# Fitting a minibinder to a chalcone isomerase domain protein

This site on a chalcone isomerase domain-containing protein from Limnohabitans poses a mixed chemical problem. A tryptophan and a phenylalanine offer nonpolar surface, while arginines and glutamates nearby need water or polar partners. A 63-residue helical minibinder has to accommodate both kinds of chemistry.

Target sequence: MWRIVLAAVLGVGSAFAQSAYAENSRPEVASLKAAKPTSPVRLRVWGFEVYDARLWAPAAFRHTQYAEHPFALELQYLRRLEGAAIASSSVSEMRRVGSFTDAQAQSWGDALRSIFPNIGPGERITGVNLPGVGVEFWVNGQRVGAVSDPIFARLFFGIWLSERTSEPQLRVKLLQGLTP

Starting binder: MEGLTEIEQEFAEEFYEKYRKMSTEDLEIFRADLIAKAEKWEGNPLYPIVLEVVKQILEENAQ

Structure prediction before any mutation:
Amino acid sequence: MWRIVLAAVLGVGSAFAQSAYAENSRPEVASLKAAKPTSPVRLRVWGFEVYDARLWAPAAFRHTQYAEHPFALELQYLRRLEGAAIASSSVSEMRRVGSFTDAQAQSWGDALRSIFPNIGPGERITGVNLPGVGVEFWVNGQRVGAVSDPIFARLFFGIWLSERTSEPQLRVKLLQGLTP
Amino acid sequence: MEGLTEIEQEFAEEFYEKYRKMSTEDLEIFRADLIAKAEKWEGNPLYPIVLEVVKQILEENAQ
Repeated sequence: MWRIVLAAVLGVGSAFAQSAYAENSRPEVASLKAAKPTSPVRLRVWGFEVYDARLWAPAAFRHTQYAEHPFALELQYLRRLEGAAIASSSVSEMRRVGSFTDAQAQSWGDALRSIFPNIGPGERITGVNLPGVGVEFWVNGQRVGAVSDPIFARLFFGIWLSERTSEPQLRVKLLQGLTP
Repeated sequence: MEGLTEIEQEFAEEFYEKYRKMSTEDLEIFRADLIAKAEKWEGNPLYPIVLEVVKQILEENAQ
């Protein structure tokens, strides 16, 4: 028999945690002039909470043309994941966004496996879009690598921001309040 | 499941503890949804694990 332990989950707790993270230094977004964080949105998979996602977007950001703007996507993880699994899932999800060759898949997968560490609860991975250049990756405020390919950047951020995303409800919430 | 990494083993244990608390009816609905969305989960190394755990619990419930 499943027993419900009624924890009084007050909305105050969520607002407090979100505020604390917003006030901490974020060196990964320091180069994004006047970027503001969106409200975090939680990904749940198979009944488990995986991460909180948020964008750091300057006022000029236009989400229908996201690849043409500097911005950052921050994933704050809620559980342990292998870096290799994050890398392989990323390449798999990129195929929903657009077409690319097997050689590109291999090259990008290898790059992401070398960049992404195993991650644990409370840790964050941030991708920073450098328009026309590629994606810079940060873990817990430290730069860990980059993929200098603007085609990769469009496909990678498309995992969350494209209309082809496998998580359309997450996309809607992530883009809420942002200019089309 | 043999060959699981430490993290994968941790997920298998968490899946089991969570799903064994579900009614058989709700668990069958969940299993049907996992199977219906198999293409969505292609390449996810945890997908075979969640399927196996749900199958195991349903077999245990049928005894």

All structures and outcomes here come from computation, and none has been measured in an experiment. Each candidate is compared with the baseline, the best design so far. Replacements are always in the binder, and target residues are identified as such.

## Around the aromatic patch

What does p.Lys18Arg do in helix 1, where the lysine lies against target Gly47 and Phe48 and hydrogen-bonds to the glycine's backbone?

Result: The candidate ranks worse and is dropped. Arg18 keeps the hydrogen bond and the phenylalanine contact but sits close to target Arg79, and binder Pro45 leaves target Ala85. Arginine's broader charged group probably brings repulsion that lysine avoids.

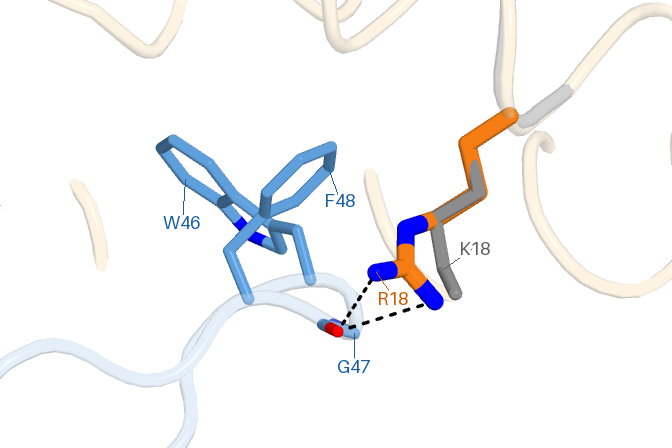
The p.Lys18Arg replacement, with the old side chain in gray, the new one in orange, and target Trp46, Gly47 and Phe48 in blue. These views use one predicted model apiece and draw its polar contacts as dashes; only those that persist from model to model count as bonds in the text.

How do p.Glu8Lys and p.Val50Ile fare together? Glu8 in helix 1 is near the like-charged target Glu82, and Val50 in helix 3 touches target Trp46.

Result: Computed binding goes down sharply, and the baseline stays. The model cannot place this binder reliably, so contacts offer no explanation. Isoleucine might crowd the tryptophan, but either replacement could be responsible.

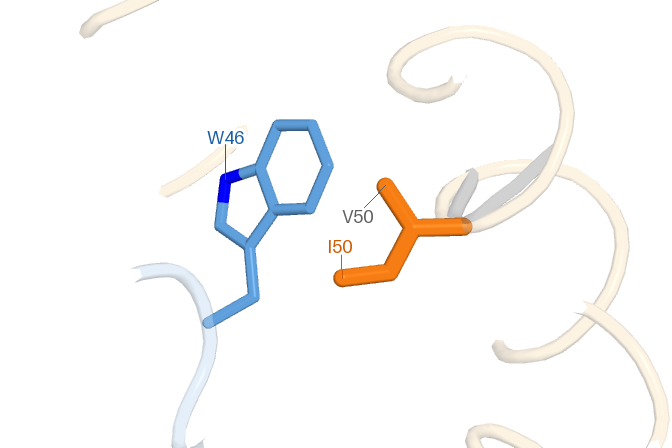
The p.Val50Ile replacement beside target Trp46, overlaid on the baseline pose.

What follows from p.Ile29Lys with p.Trp41Tyr, both in helix 2? Ile29 has no lasting contact with the target, while Trp41 rests against target Val45 and Trp46.

Result: This candidate ranks better, and both replacements enter the baseline. Tyr41 gives up the valine contact but stays against target Trp46 and adds a hydrogen bond to it. Lys29 finds no steady partner. The smaller, hydroxyl-bearing ring may fit more comfortably, although its effect is not isolated.

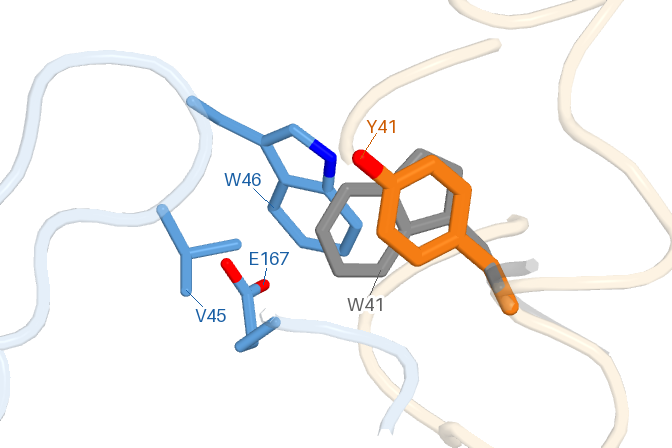
The p.Trp41Tyr replacement with target Val45, Trp46 and Glu167.

What happens with p.Tyr19Phe and p.Lys40Gln? Tyr19 in helix 1 touches target Phe48 and hydrogen-bonds to the backbone of target Trp46. Lys40 in helix 2 forms a salt bridge with target Glu167, touches target Ser166 and hydrogen-bonds through its backbone to target Arg96.

Result: The candidate is expected to be a weaker binder and is set aside. Phe19 keeps its ring contact without the hydrogen bond, while Gln40 only grazes target Glu93, Arg96 and Ser166. The missing salt bridge is a plausible cost, though both positions lose interactions.

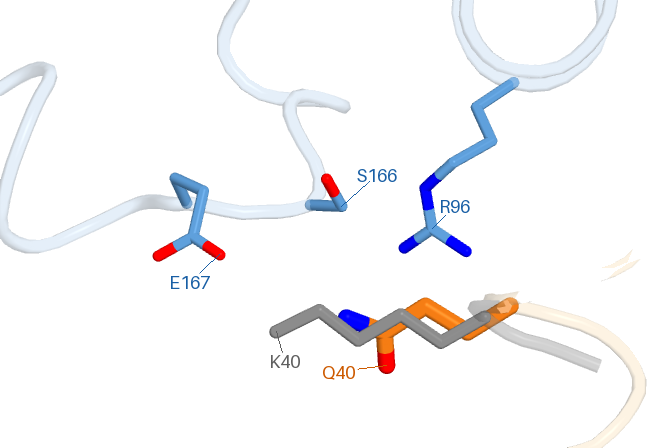
The p.Lys40Gln replacement with target Arg96, Ser166 and Glu167.

How does p.Phe15Lys perform alongside p.Lys29Ile? Phe15 in helix 1 lies against target Trp46 and Phe48, whereas Lys29 has no steady target partner.

Result: It ranks far worse, so neither replacement is kept. No dependable bound arrangement emerges. Since position 29 merely returns to its starting residue, a charge placed beside the target's rings is the likelier cause.

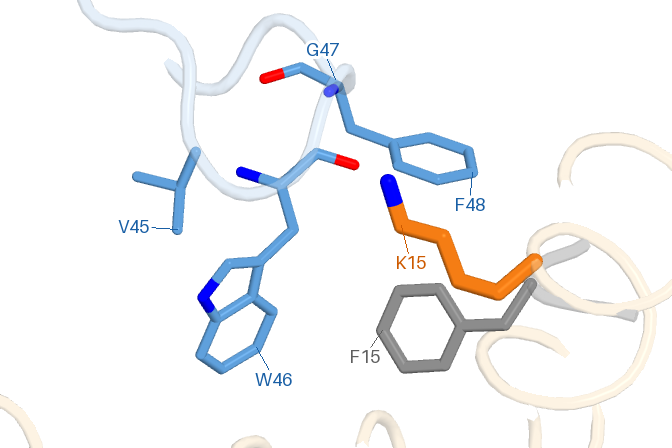
The p.Phe15Lys replacement on the baseline pose, with target Val45, Trp46, Gly47 and Phe48.

What about p.Glu8Val with p.Phe15Val? Glu8 sits near the negative charge of target Glu82, and Phe15 contacts target Trp46 and Phe48.

Result: Computed binding is about unchanged, and the baseline stands. Val8 only brushes target Glu82, and Val15 keeps just target Phe48. Among other adjustments, binder Phe11 trades target Leu81 for Phe48, and binder Ile7 gains target Asn118. Position 15 seems not to require a ring, although the two replacements could offset each other.

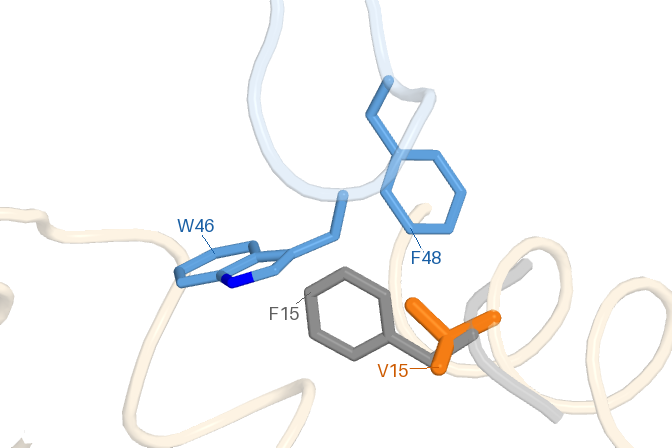
The p.Phe15Val replacement with target Trp46 and Phe48.

## The charged flanks and the neighboring core

What is the effect of p.Leu34Tyr with p.Lys40Glu in helix 2? Leu34 touches target Trp46, while Lys40 contacts target Arg96 and Ser166 and pairs with target Glu167.

Result: A much weaker binder is expected, and the pair is discarded. The modelled complex is too uncertain to show contacts. Glutamate could repel target Glu167, and tyrosine could be too bulky beside the tryptophan.

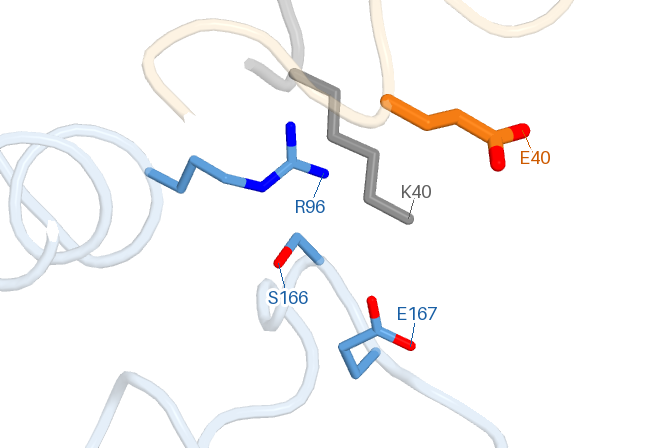
The p.Lys40Glu replacement with target Arg96, Ser166 and Glu167.

What does p.Glu10Met do in helix 1, where the glutamate lies against target Arg80 and forms a salt bridge with it?

Result: Computed binding goes down steeply, so Glu10 stays. Met10 has no lasting target contact. Binder Thr5 also loses its hold on target Glu82, and binder Ile7 leaves target Arg80. The salt bridge, which neutral methionine cannot make, appears to anchor this whole end of the helix.

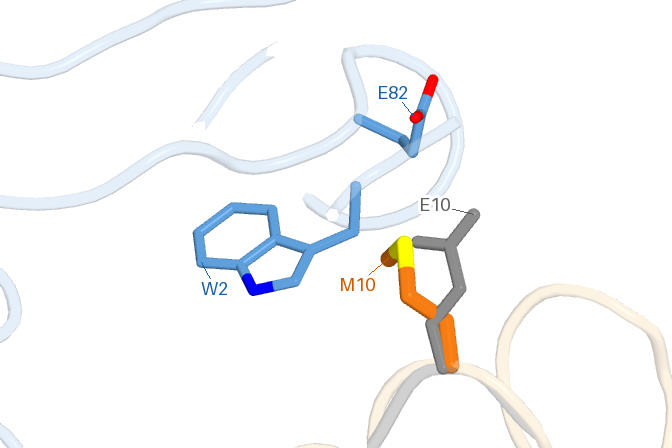
The p.Glu10Met replacement with target Trp2 and Glu82, the old binder overlaid on the new pose.

How does p.Phe15Lys fare alone, replacing the ring that touches target Trp46 and Phe48?

Result: The candidate ranks far worse and is dropped, with no reliable placement on the target. This replacement is therefore enough to cause a large predicted loss. Lysine would probably have to shed water beside the rings without gaining an acidic partner.

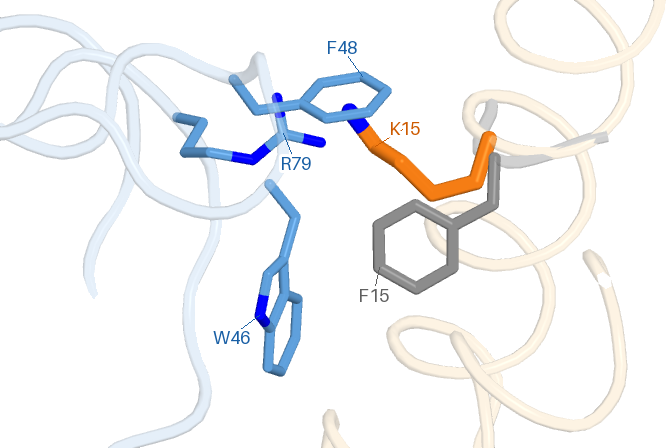
The p.Phe15Lys replacement on the baseline pose, with target Trp46, Phe48 and Arg79.

What comes of p.Ile7Pro with p.Leu34Phe? Ile7 in helix 1 nestles against target Arg80, Leu81 and Glu82, and Leu34 meets target Trp46.

Result: Computed binding goes down a long way, leaving the baseline in place. The binder's position is unresolved. Proline may distort the helix or cover less surface, and phenylalanine may crowd the tryptophan. Neither aromatic replacement of Leu34 is tested alone, so its share is uncertain.

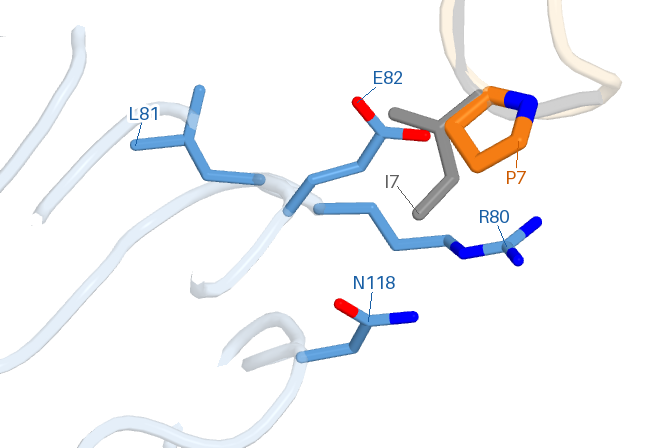
The p.Ile7Pro replacement on the baseline pose, with target Arg80, Leu81, Glu82 and Asn118.

How do p.Thr5Arg and p.Val50Ser compare with the baseline? Thr5, in the loop before helix 1, touches and hydrogen-bonds to target Glu82, while Val50 contacts target Trp46.

Result: The pair ranks far worse and is not kept. There is no trustworthy structure to inspect. Arginine may be too long to reproduce threonine's hydrogen bond, and small, polar serine may cover the tryptophan poorly.

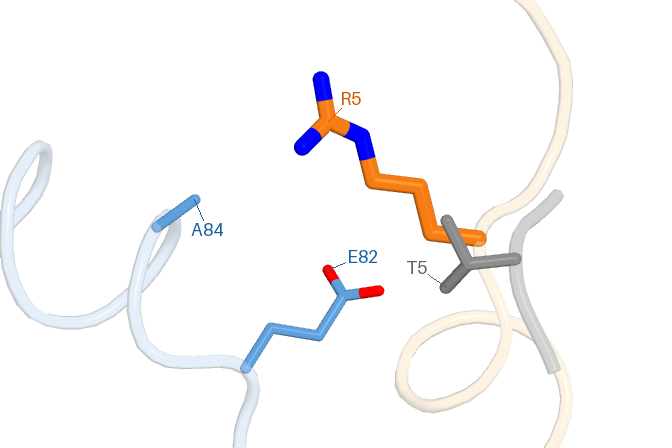
The p.Thr5Arg replacement on the baseline pose, with target Glu82 and Ala84.

## The face of helix 1 and the polar rim

What changes with p.Lys18Leu, where the baseline lysine lies along target Gly47 and Phe48?

Result: This is expected to be a far weaker binder, and Lys18 remains. The binder shifts, and Leu18 touches only target Gly47. Binder Phe11 gains target Phe48 but loses target Arg79, binder Tyr19 leaves target Phe48, and binder Glu39 loses its backbone hydrogen bond to target Arg96. Together with the arginine result, this suggests that lysine's slender, flexible shape matters here.

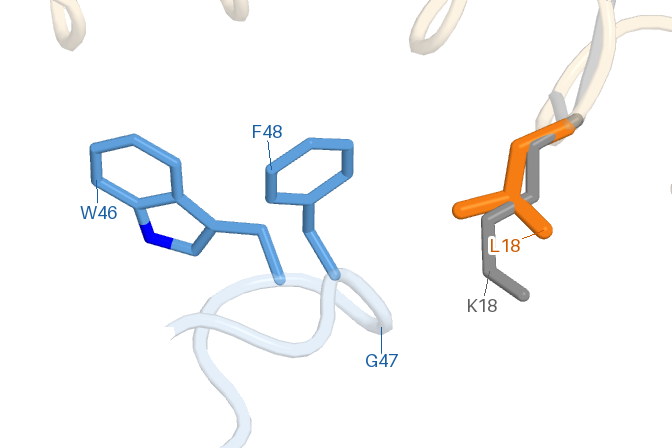
The p.Lys18Leu replacement with target Trp46, Gly47 and Phe48, the old binder overlaid on the new pose.

What happens when p.Phe15Lys comes with p.Glu42Gln? Phe15 touches target Trp46 and Phe48, and Glu42, in the loop after helix 2, hydrogen-bonds through its backbone to target Ser92.

Result: The candidate ranks far worse and is discarded. No convincing complex is predicted. Lys15 alone does similar damage, so little can be inferred about Gln42.

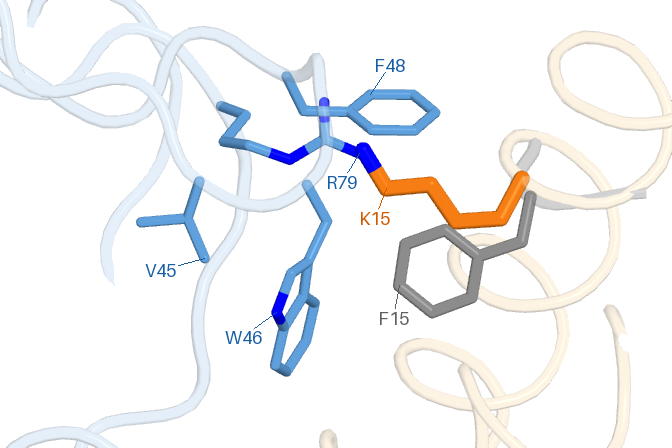
The p.Phe15Lys replacement on the baseline pose, with target Val45, Trp46, Phe48 and Arg79.

Where does p.Phe11Lys with p.Phe15Val rank? Phe11 rests against target Arg79 and Leu81, and Phe15, a helical turn away, against target Trp46 and Phe48.

Result: It ranks far worse, and the baseline holds. The new contacts cannot be assigned. Because Val15 is tolerated alongside Val8, suspicion falls on Lys11, which exchanges a nonpolar ring for a positive charge near target Arg79.

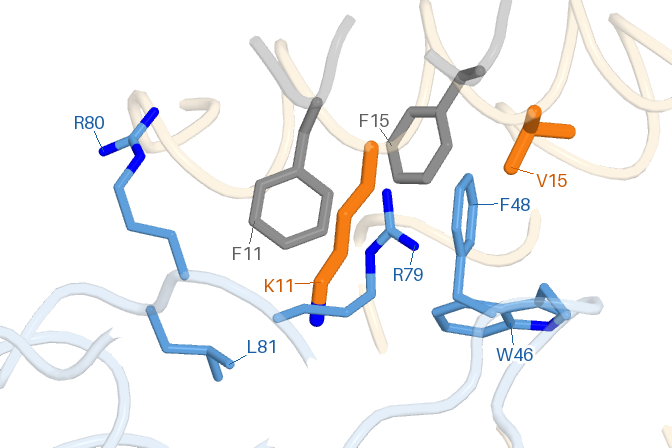
The p.Phe11Lys and p.Phe15Val replacements with target Trp46, Phe48, Arg79, Arg80 and Leu81.

What does p.Tyr19Phe do together with p.Glu39Lys? Tyr19 touches target Phe48 and hydrogen-bonds to the backbone of target Trp46. Glu39 in helix 2 hydrogen-bonds through its own backbone to target Arg96.

Result: Computed binding goes up, and both replacements join the baseline. Phe19 keeps the ring contact but loses the hydrogen bond, while Lys39 preserves the backbone bond. A backbone hydrogen bond from binder Gly43 to target Ser89 replaces that from binder Glu42 to target Ser92. These contacts do not clearly explain the gain, and neither replacement can be credited alone. The outcome does suggest that Gln40 accounts for the earlier loss involving Phe19.

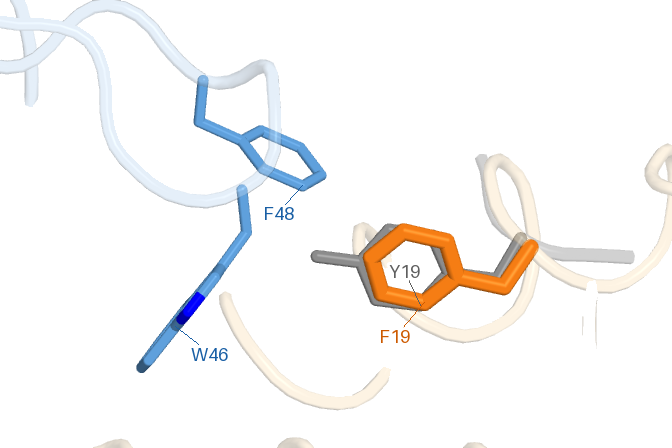
The p.Tyr19Phe replacement with target Trp46 and Phe48.

How does p.Phe15Ala fare, replacing the ring that lies against target Trp46 and Phe48?

Result: The candidate is expected to be a stronger binder and becomes the baseline. Ala15 still touches target Phe48. Binder Phe11 leaves target Leu81 and reaches both target rings, and binder Ile7 gains target Asn118. Meanwhile binder Lys18 no longer lies against target Gly47, and binder Tyr41 loses its hydrogen bond to target Trp46. A small nonpolar side chain probably makes room for Phe11 to settle onto the aromatic patch, without the cost of burying a charge.

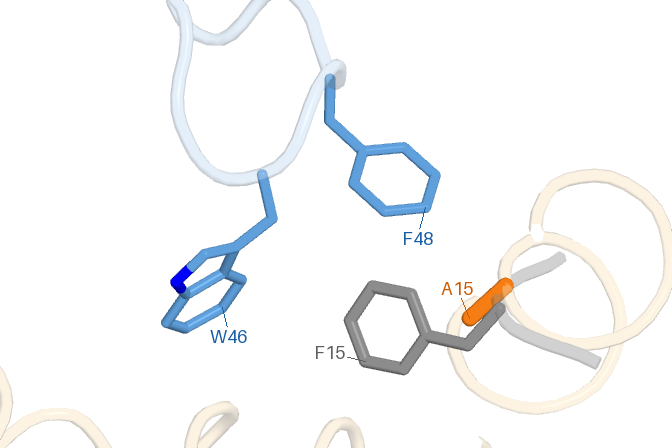
The p.Phe15Ala replacement with target Trp46 and Phe48.

What follows from p.Phe11Ala with p.Glu14Lys in helix 1? Phe11 now touches target Trp46, Phe48 and Arg79, while Glu14 touches target Phe48 and forms a salt bridge with target Arg79.

Result: Computed binding goes down greatly, and neither replacement is kept. The model finds no dependable way to seat the binder. Loss of the ring and a charge reversal beside the arginine could each contribute.

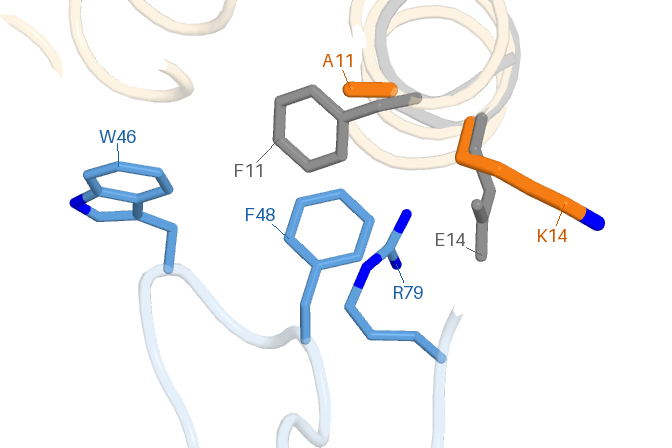
The p.Phe11Ala and p.Glu14Lys replacements on the baseline pose, with target Trp46, Phe48 and Arg79.

## The whole interface

The best design carries p.Phe15Ala, p.Tyr19Phe, p.Ile29Lys, p.Glu39Lys and p.Trp41Tyr. It ranks far better than the starting binder, and its interface is predicted with confidence.

Final binder: MEGLTEIEQEFAEEAYEKFRKMSTEDLEKFRADLIAKAKKYEGNPLYPIVLEVVKQILEENAQ

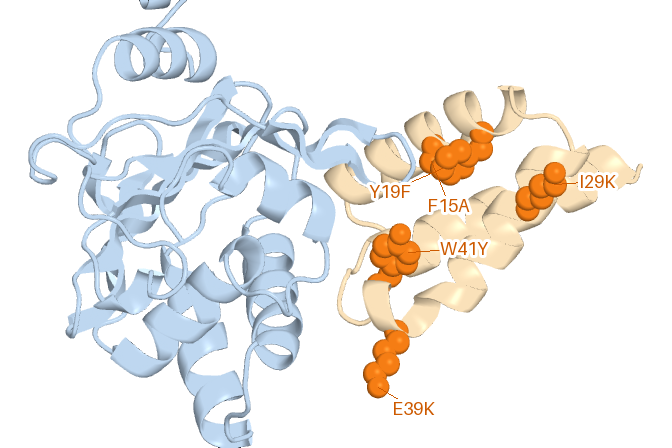
The final complex, with the target in pale blue, the binder in pale orange and side chains that differ from the start as orange spheres.

The predictions favor a closely fitted, largely nonpolar surface around the target's two rings. Binder Phe30, Leu34, Tyr41, Leu46, Tyr47 and Val50 surround target Trp46. Binder Phe19 and the slender Lys18 meet target Phe48, and binder Phe11 spans both rings when position 15 is alanine.

At the edges, they favor complementary charges: binder Glu10 with target Arg80, binder Glu14 with target Arg79, and binder Lys40 with target Glu167. Of these, only Glu10 is tested alone. The short polar Thr5 and nonpolar Ile7 of the binder hold the region around target Glu82, while binder positions 39 and 42 bond through their backbones.

The predictions argue most directly against lysine at binder position 15, arginine or leucine at 18, and loss of the acid at 10. Paired replacements also suggest, less firmly, avoiding proline at 7, larger rings at 34, departures from valine at 50, and loss of the ring at 11 or the existing charges at 14 and 40.